The target is a type 11 methyltransferase from Bacteroidota, or possibly one domain of it.

Target sequence: MVRVFKTNITDTNLADEFIDSIHLNFSNYIANFDLEDCDNILRIESFNNEICRDSIINLLAEKGFYAEELPD

The binder is a nanobody, with the starting sequence: QVQLQESGGGLVQAGGSLRLSCAASGTTISTYNVGWYRQAPGKERELVAGINTNGGTIYADSVKSRFTISRDNAKNTVYLQMNSLKPEDTAVYYCAANYRTRPSYDYWGQGTQVTVSS

In silico complex, binder last:
């Protein structure tokens, strides 16, 4: 399963910090950013349907950042 | 330049085991997300197991409990231990890696054939 989010994360170091936080908090997720995309894409991959859209959105919101899941 | 080389494929009887290796050169593999993919004839390539930069793992339901992905940082190698093999596991197996702040899987191995006979 893959979920894709538009974000307002533009800094590479900050993106690395969010990836570390996602991998720490959700050990069964594989996260990466595409900061070359104009939407600053965050991709989350997992098989077990435990990708909670709201958990990802809230994780970014706690640090003052935005995520919005993109349509398929 | 980054290169991934798979090895360990071959012909095995159903119920047998194989261990695939993905040796990386030109980089430190632990800084990448790494996935094992497979493609059977006439089917789309599918992810079967992945390991994230923190060592966390994911598995497709079809291989869960039978396959184990692991990483040996000292050897710069990612492994796929495949147990209790079934004929439906027959495919070409690829390893792929992406840097965590870069788009999609950037590096792919050449693939190794796994054939499981009944």
């Amino acid at each position: 399963m893959v979920r894709v989010f538009k974000t307002n994360i533009t800094d590479t170091n900050l993106a690395d910090e969010f990836i570390d936080s996602i991998h720490l908090n959700f050990s069964n997720y594989i996260a990466n950013f595409d900061l070359e995309d104009c939407d600053n894409i965050l991709r989350i991959e997992s098989f077990n349907n435990e990708i909670c859209r709201d958990s990802i959105i809230n994780l970014l919101a706690e640090k003052g950042f935005y995520a919005e899941e993109l349509p398929d | 330049q980054v290169q991934l080389q798979e090895s360990g494929g071959g012909l095995v009887q159903a119920g047998g085991s194989l261990r695939l290796s993905c040796a990386a050169s030109g980089t430190t593999i632990s800084t990448y997300n790494v996935g094992w993919y497979r493609q059977a004839p006439g089917k789309e390539r599918e992810l079967v197991a992945g390991i994230n930069t923190n060592g966390g793992t994911i598995y497709a339901d079809s291989v869960k409990s039978r396959f184990t992905i692991s990483r040996d940082n000292a050897k710069n190698t990612v492994y796929l231990q495949m147990n209790s093999l079934k004929p439906e596991d027959t495919a070409v197996y690829y390893c792929a890696a992406n840097y965590r702040t870069r788009p999609s899987y950037d590096y792919w191995g050449q693939g190794t054939q796994v054939t499981v006979s009944s």

The target's site covers a helix (T12 to L24), a strand (Y29 to D34), the acidic loop that follows, and the stretch from R43 to N48. Numbering is sequential along each chain, without an antibody scheme. All structures and outcomes here are computed, and none is measured in a lab. Each candidate makes substitutions in the parent, the best nanobody so far.

## Candidate 1

I58R/T101L changes CDR2's I58, which rests against target N28, I30 and E45 to F47, and CDR3's T101, against target A15 and D16. The predicted effect on binding is a large impairment. No reliable pose emerges. Arginine may suit the nonpolar target I30 and F47 poorly, though neither substitution is isolated.

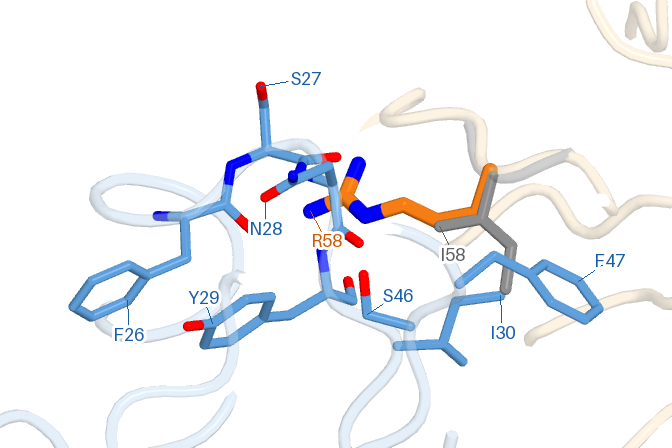
I58R is overlaid on the parent's pose, with the old side chain gray, the new one orange, and target residues including I30 and F47 blue. Here and below, any dashes link polar atoms that lie close in one sampled model; a bond that most other predictions lack is treated as absent in the text.

## Candidate 2

I58T/Y59L/Y99N changes I58 again, plus two tyrosines that graze target F47 and D16, respectively. The modelled complex appears more stable, and this becomes the parent. T58 still meets target I30 and F47 and adds a hydrogen bond to the F47 backbone, a plausible benefit of carrying both a methyl and a hydroxyl. L59 and N99 stay peripheral. Binder T101 leaves target A15 and gains a backbone hydrogen bond with target L35.

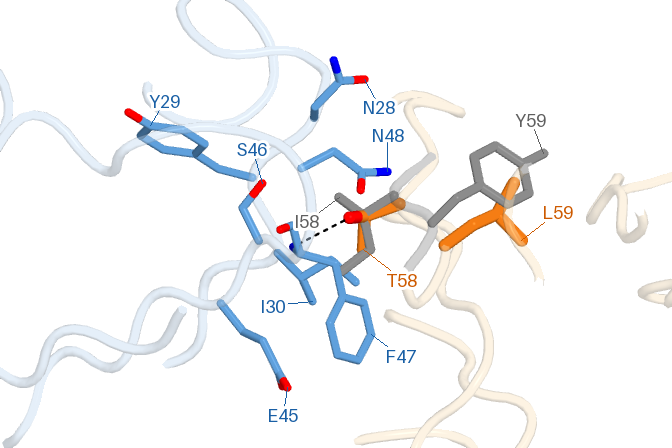
I58T/Y59L is shown with target I30, F47 and N48.

## Candidate 3

T58L/L59Y/T101I replaces the hydrogen-bonding T58, the peripheral L59, and T101, which lies against target L35. In predicted binding, the advantage goes to the parent. I101 adds contacts with target T12, A15 and D16, but L58 lacks the bond to target F47. That loss may outweigh the extra packing.

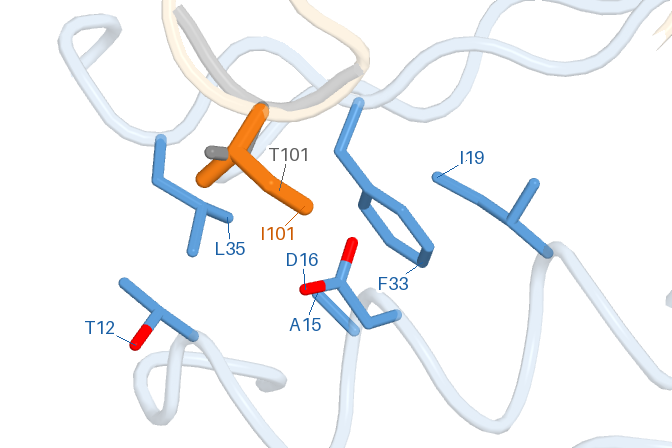
T101I is shown with target T12, A15, D16 and L35.

## Candidate 4

R100N/R102G/S104D alters CDR3, where R100 forms salt bridges with target D16 and D20, R102 contacts target T12 and E36, and S104 hydrogen-bonds to that same E36. The result is predicted to be a much poorer binder. D104 pairs with target R43, but N100 makes neither salt bridge. Removing positive charge while adding negative charge probably suits this acidic surface badly.

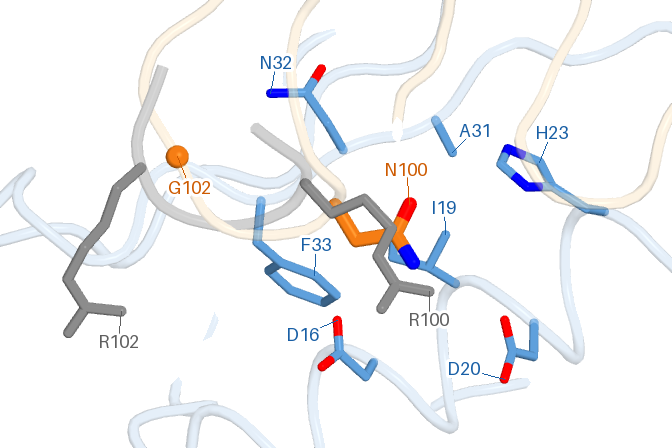
R100N/R102G is shown with target D16, D20 and F33.

## Candidate 5

In N33H/P103L/Y105S, CDR1's N33 starts out touching target I30 and bonded to the target A31 backbone. P103 meets target D34, and Y105 skims target E36. A severe impairment is predicted, with no trustworthy pose. Histidine may be too bulky to keep asparagine's bond, but any of the substitutions could contribute.

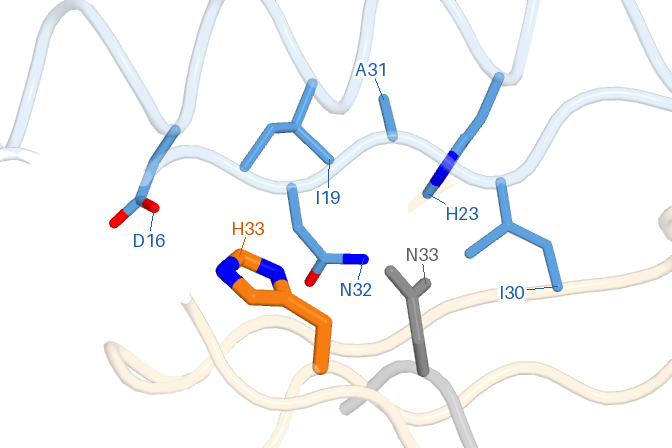
N33H is shown with target I30, A31 and N32.

## Candidate 6

T58I/P103L/S104T/Y105N changes T58, bonded to target F47, and the CDR3 stretch beside target D34 and E36. The computed complex appears less stable than the parent's. L103 reaches target N32 and R43, and T104 keeps the bond to target E36. As in candidate 3, position 58 loses its hydrogen bond, which may offset gains elsewhere.

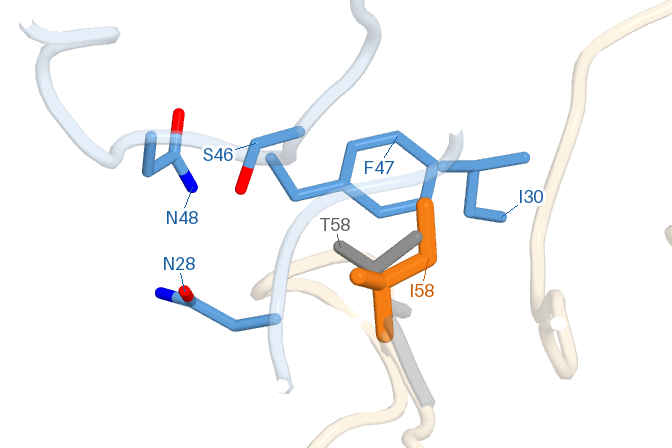
T58I is shown with target N28, I30 and F47.

## Candidate 7

N99E/S104R replaces N99, which brushes target N32, and S104, bonded to target E36. Predicted binding favors the parent. E99 remains marginal and R104 finds no steady partner, so the likely cost is a hydrogen bond lost without a local replacement.

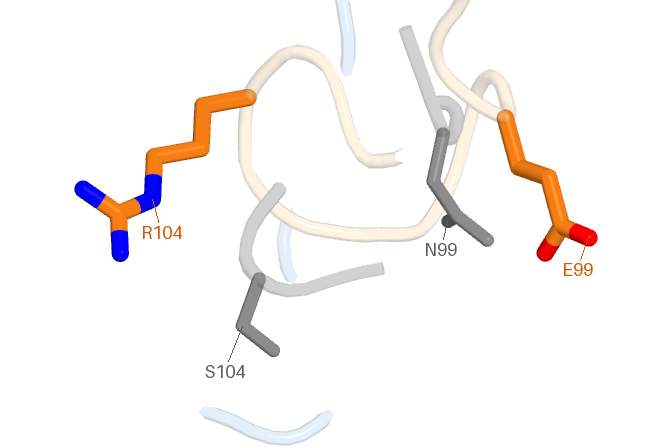
N99E/S104R is shown with the parent overlaid on the candidate's pose.

## Candidate 8

N99E/T101L/P103Y/S104R repeats that pair and also changes T101, beside target L35, and P103, beside target D34. This is predicted to make a better binder, and it becomes the parent.

L101 nestles among target T12, A15, D16, F33 and L35. Y103 lies against target N32 and R43 and forms a backbone hydrogen bond with target F33, plausibly helped by the amide hydrogen that proline lacks. R104 now makes salt bridges with target D34 and D37. Comparison with candidate 7 credits the turnaround to T101L/P103Y jointly, perhaps because they seat the loop where arginine can reach the acids.

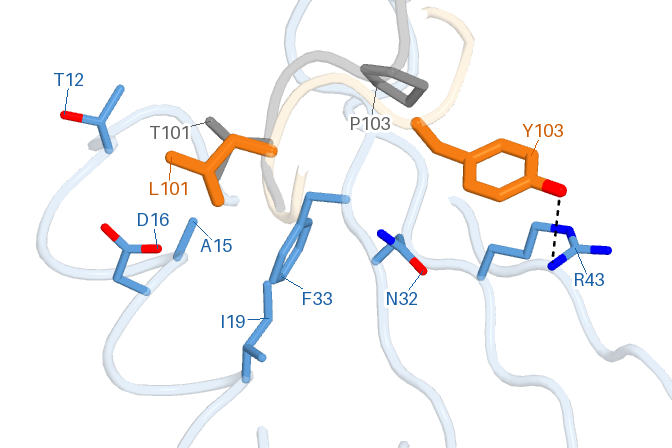
T101L/P103Y is shown with target A15, D16, F33 and R43.

## Candidate 9

T57L/T58A changes T57, at the fringe of target S27 and N28, and T58, against target I30 and F47. A large impairment is expected, and the pose is uncertain. Alanine offers no hydroxyl and less packing surface, though leucine's bulk at 57 could also matter.

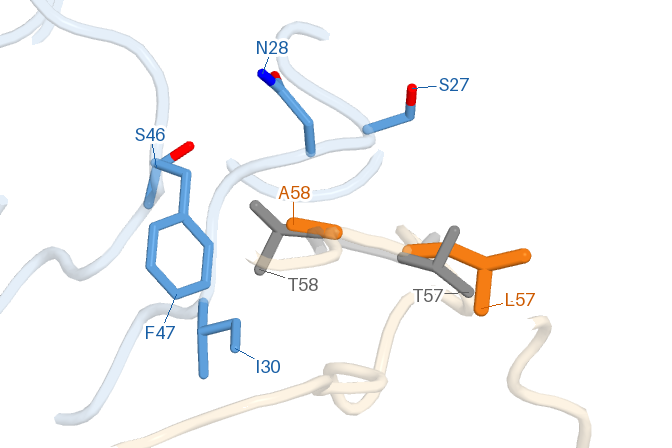
T57L/T58A is overlaid on the parent's pose near target N28, I30 and F47.

## Candidate 10

T58R/N98P/R102Y replaces T58 at target F47, N98, which grazes target N32, and R102, now salt-bridged to target E36. The modelled complex appears far less stable than the parent's. Without a dependable pose, contacts cannot say which substitution is responsible.

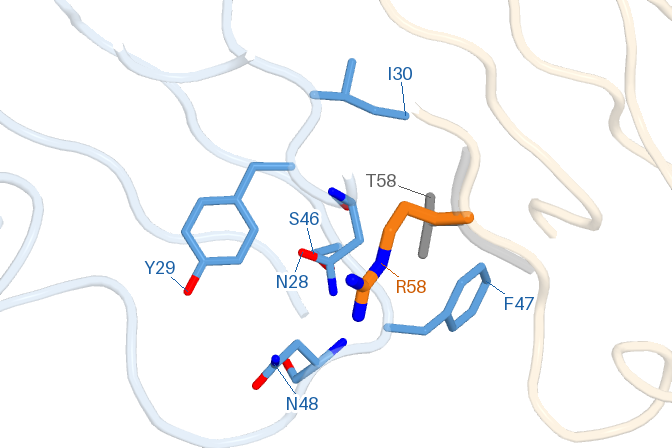
T58R is overlaid on the parent's pose near target I30, F47 and N48.

## Candidate 11

T58R/N98P makes the same changes beside target F47 and N32 while keeping binder R102. The parent has a wide advantage in predicted binding. The pose is again unresolved, so this pair suffices for the loss. Arginine may crowd the interface, or proline may distort CDR3.

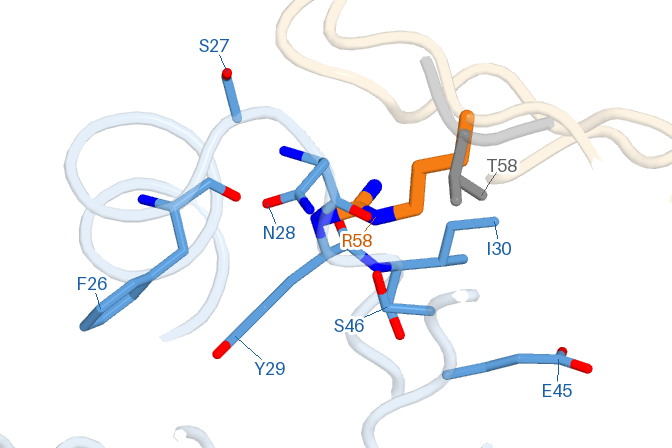
T58R is overlaid on the parent's pose near target N28, I30 and E45.

## Candidate 12

I51W/E99S/R100V/R102I changes I51, scarcely touching target I30, and E99, whose backbone bonds to target N32. It also replaces the arginines paired with target D16, D20 and E36. The prediction is a far poorer binder, with no settled placement. Lost charge pairing is a plausible cause, as in candidate 4.

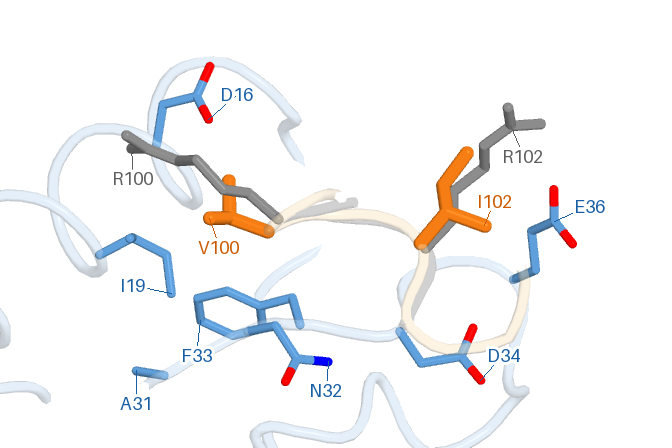
R100V/R102I is shown with target D16, I19 and E36.

## Candidate 13

I51Y/N52D/Y103L/R104V changes the marginal I51 and its neighbor N52, bonded to the target S27 and Y29 backbones. It also replaces Y103, against target N32 and R43, and R104, paired with target D34 and D37. A major impairment is predicted. No pose is credible, but a more negative binder may be repelled by this site.

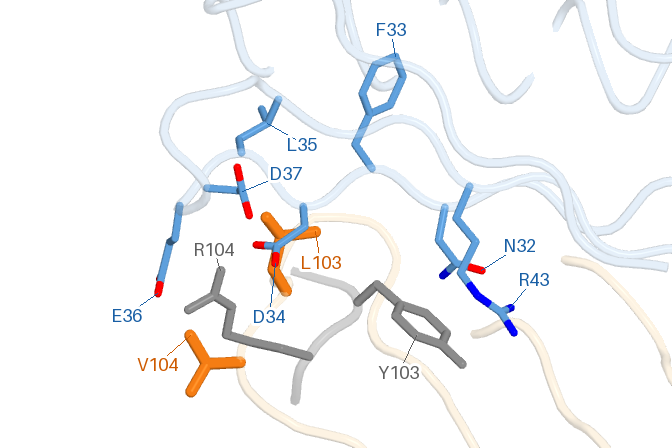
Y103L/R104V is overlaid on the parent's pose near target D34, D37 and R43.

## Candidate 14

N52Q/E99Y/L101V/R102L alters N52 and E99, both bonded to the target strand, L101 against the target helix, and R102 at target E36. The computed complex appears much less stable than the parent's. Its geometry is unreliable, so the cause stays open, though side-chain length may matter at 52 and 101.

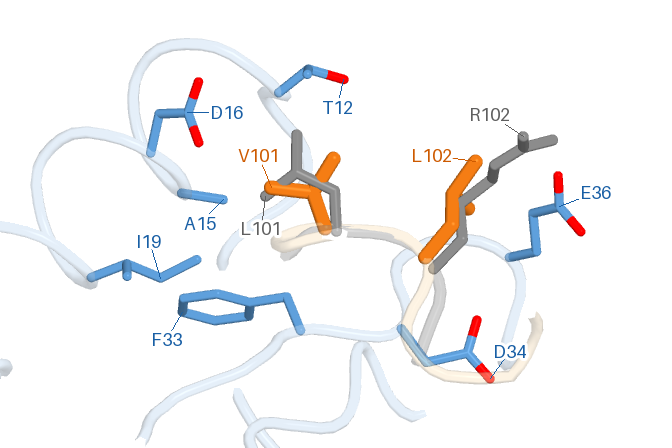
L101V/R102L is shown with target A15, F33 and E36.

## Candidate 15

T57S/R102Y changes T57, lightly touching target S27 and N28, and R102, salt-bridged to target E36. Predicted binding favors the candidate, which becomes the parent. S57 stays peripheral. Y102 keeps the backbone bond with target F33 and lies against target L35 and E36, while binder R104 also gains contact with that glutamate. Aromatic packing may more than repay the lost salt bridge, although T57S could contribute.

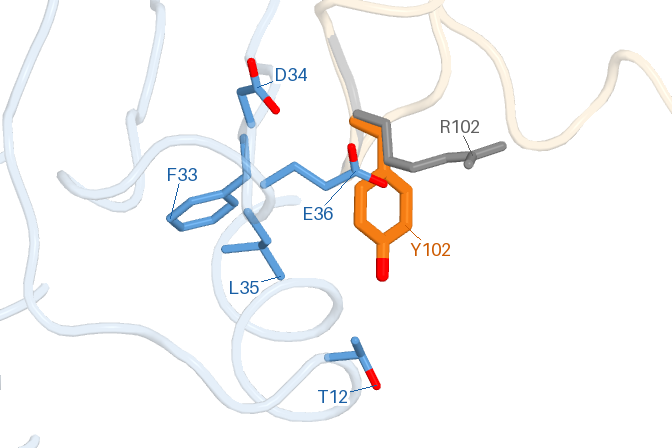
R102Y is shown with target F33, L35 and E36.

## Candidate 16

N33D/N54M/R100I/Y103L replaces N33, bonded to target A31 and N32; N54, against target H23; R100, paired with target D16 and D20; and Y103, against target N32 and R43. It is predicted to leave a much weaker binder. No clear pose results, but again losing an arginine and adding an acid may be costly.

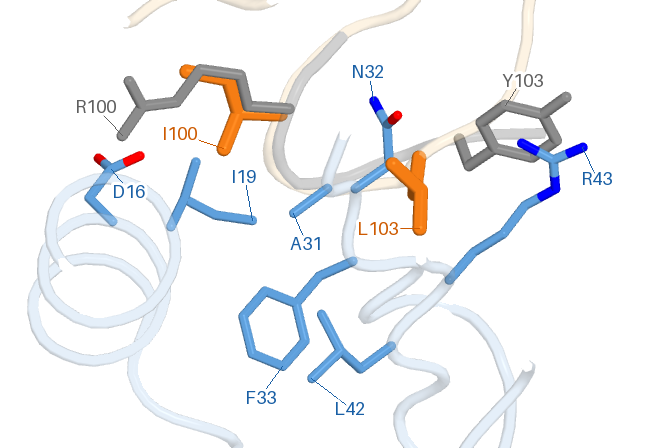
R100I/Y103L is overlaid on the parent's pose near target D16, I19 and R43.

## The resulting design

Candidate 15 is the best overall, with a confidently modelled interface and far better predicted binding than the start. It carries T57S/I58T/Y59L/Y99E/T101L/R102Y/P103Y/S104R.

Final sequence: QVQLQESGGGLVQAGGSLRLSCAASGTTISTYNVGWYRQAPGKERELVAGINTNGGSTLADSVKSRFTISRDNAKNTVYLQMNSLKPEDTAVYYCAANERLYYRYDYWGQGTQVTVSS

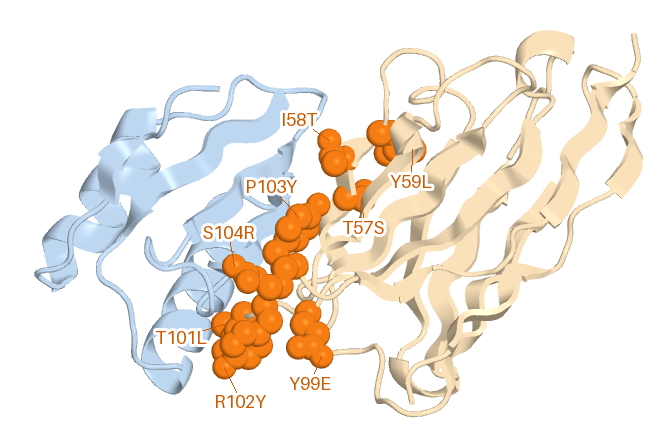
The final complex shows the target in pale blue and the binder in pale orange, with side chains changed from the start as orange spheres.

## What the target wants

The predictions favor a CDR3 whose backbone hydrogen-bonds to target F33 and L35, with an arginine on either side: R100 for target D16 and D20, and R104 for target D34 and D37. Between them, they favor leucine at 101 against the target helix and tyrosines at 102 and 103. Charge seems to need positioning, since R104 finds its partners only once T101L/P103Y is present.

In CDR2, they favor threonine at 58, which combines nonpolar packing with a hydrogen bond to the target F47 backbone. Binder N33 and N52 also use small polar side chains to reach the target backbone, while T53 and N54 meet target H23.

Because substitutions come in groups, these single-position preferences remain inferences. The predictions disfavor designs that replace R100, trade T58 for arginine or a purely nonpolar residue, alter N33 or N52, or strip arginines while adding acids opposite this already acidic site.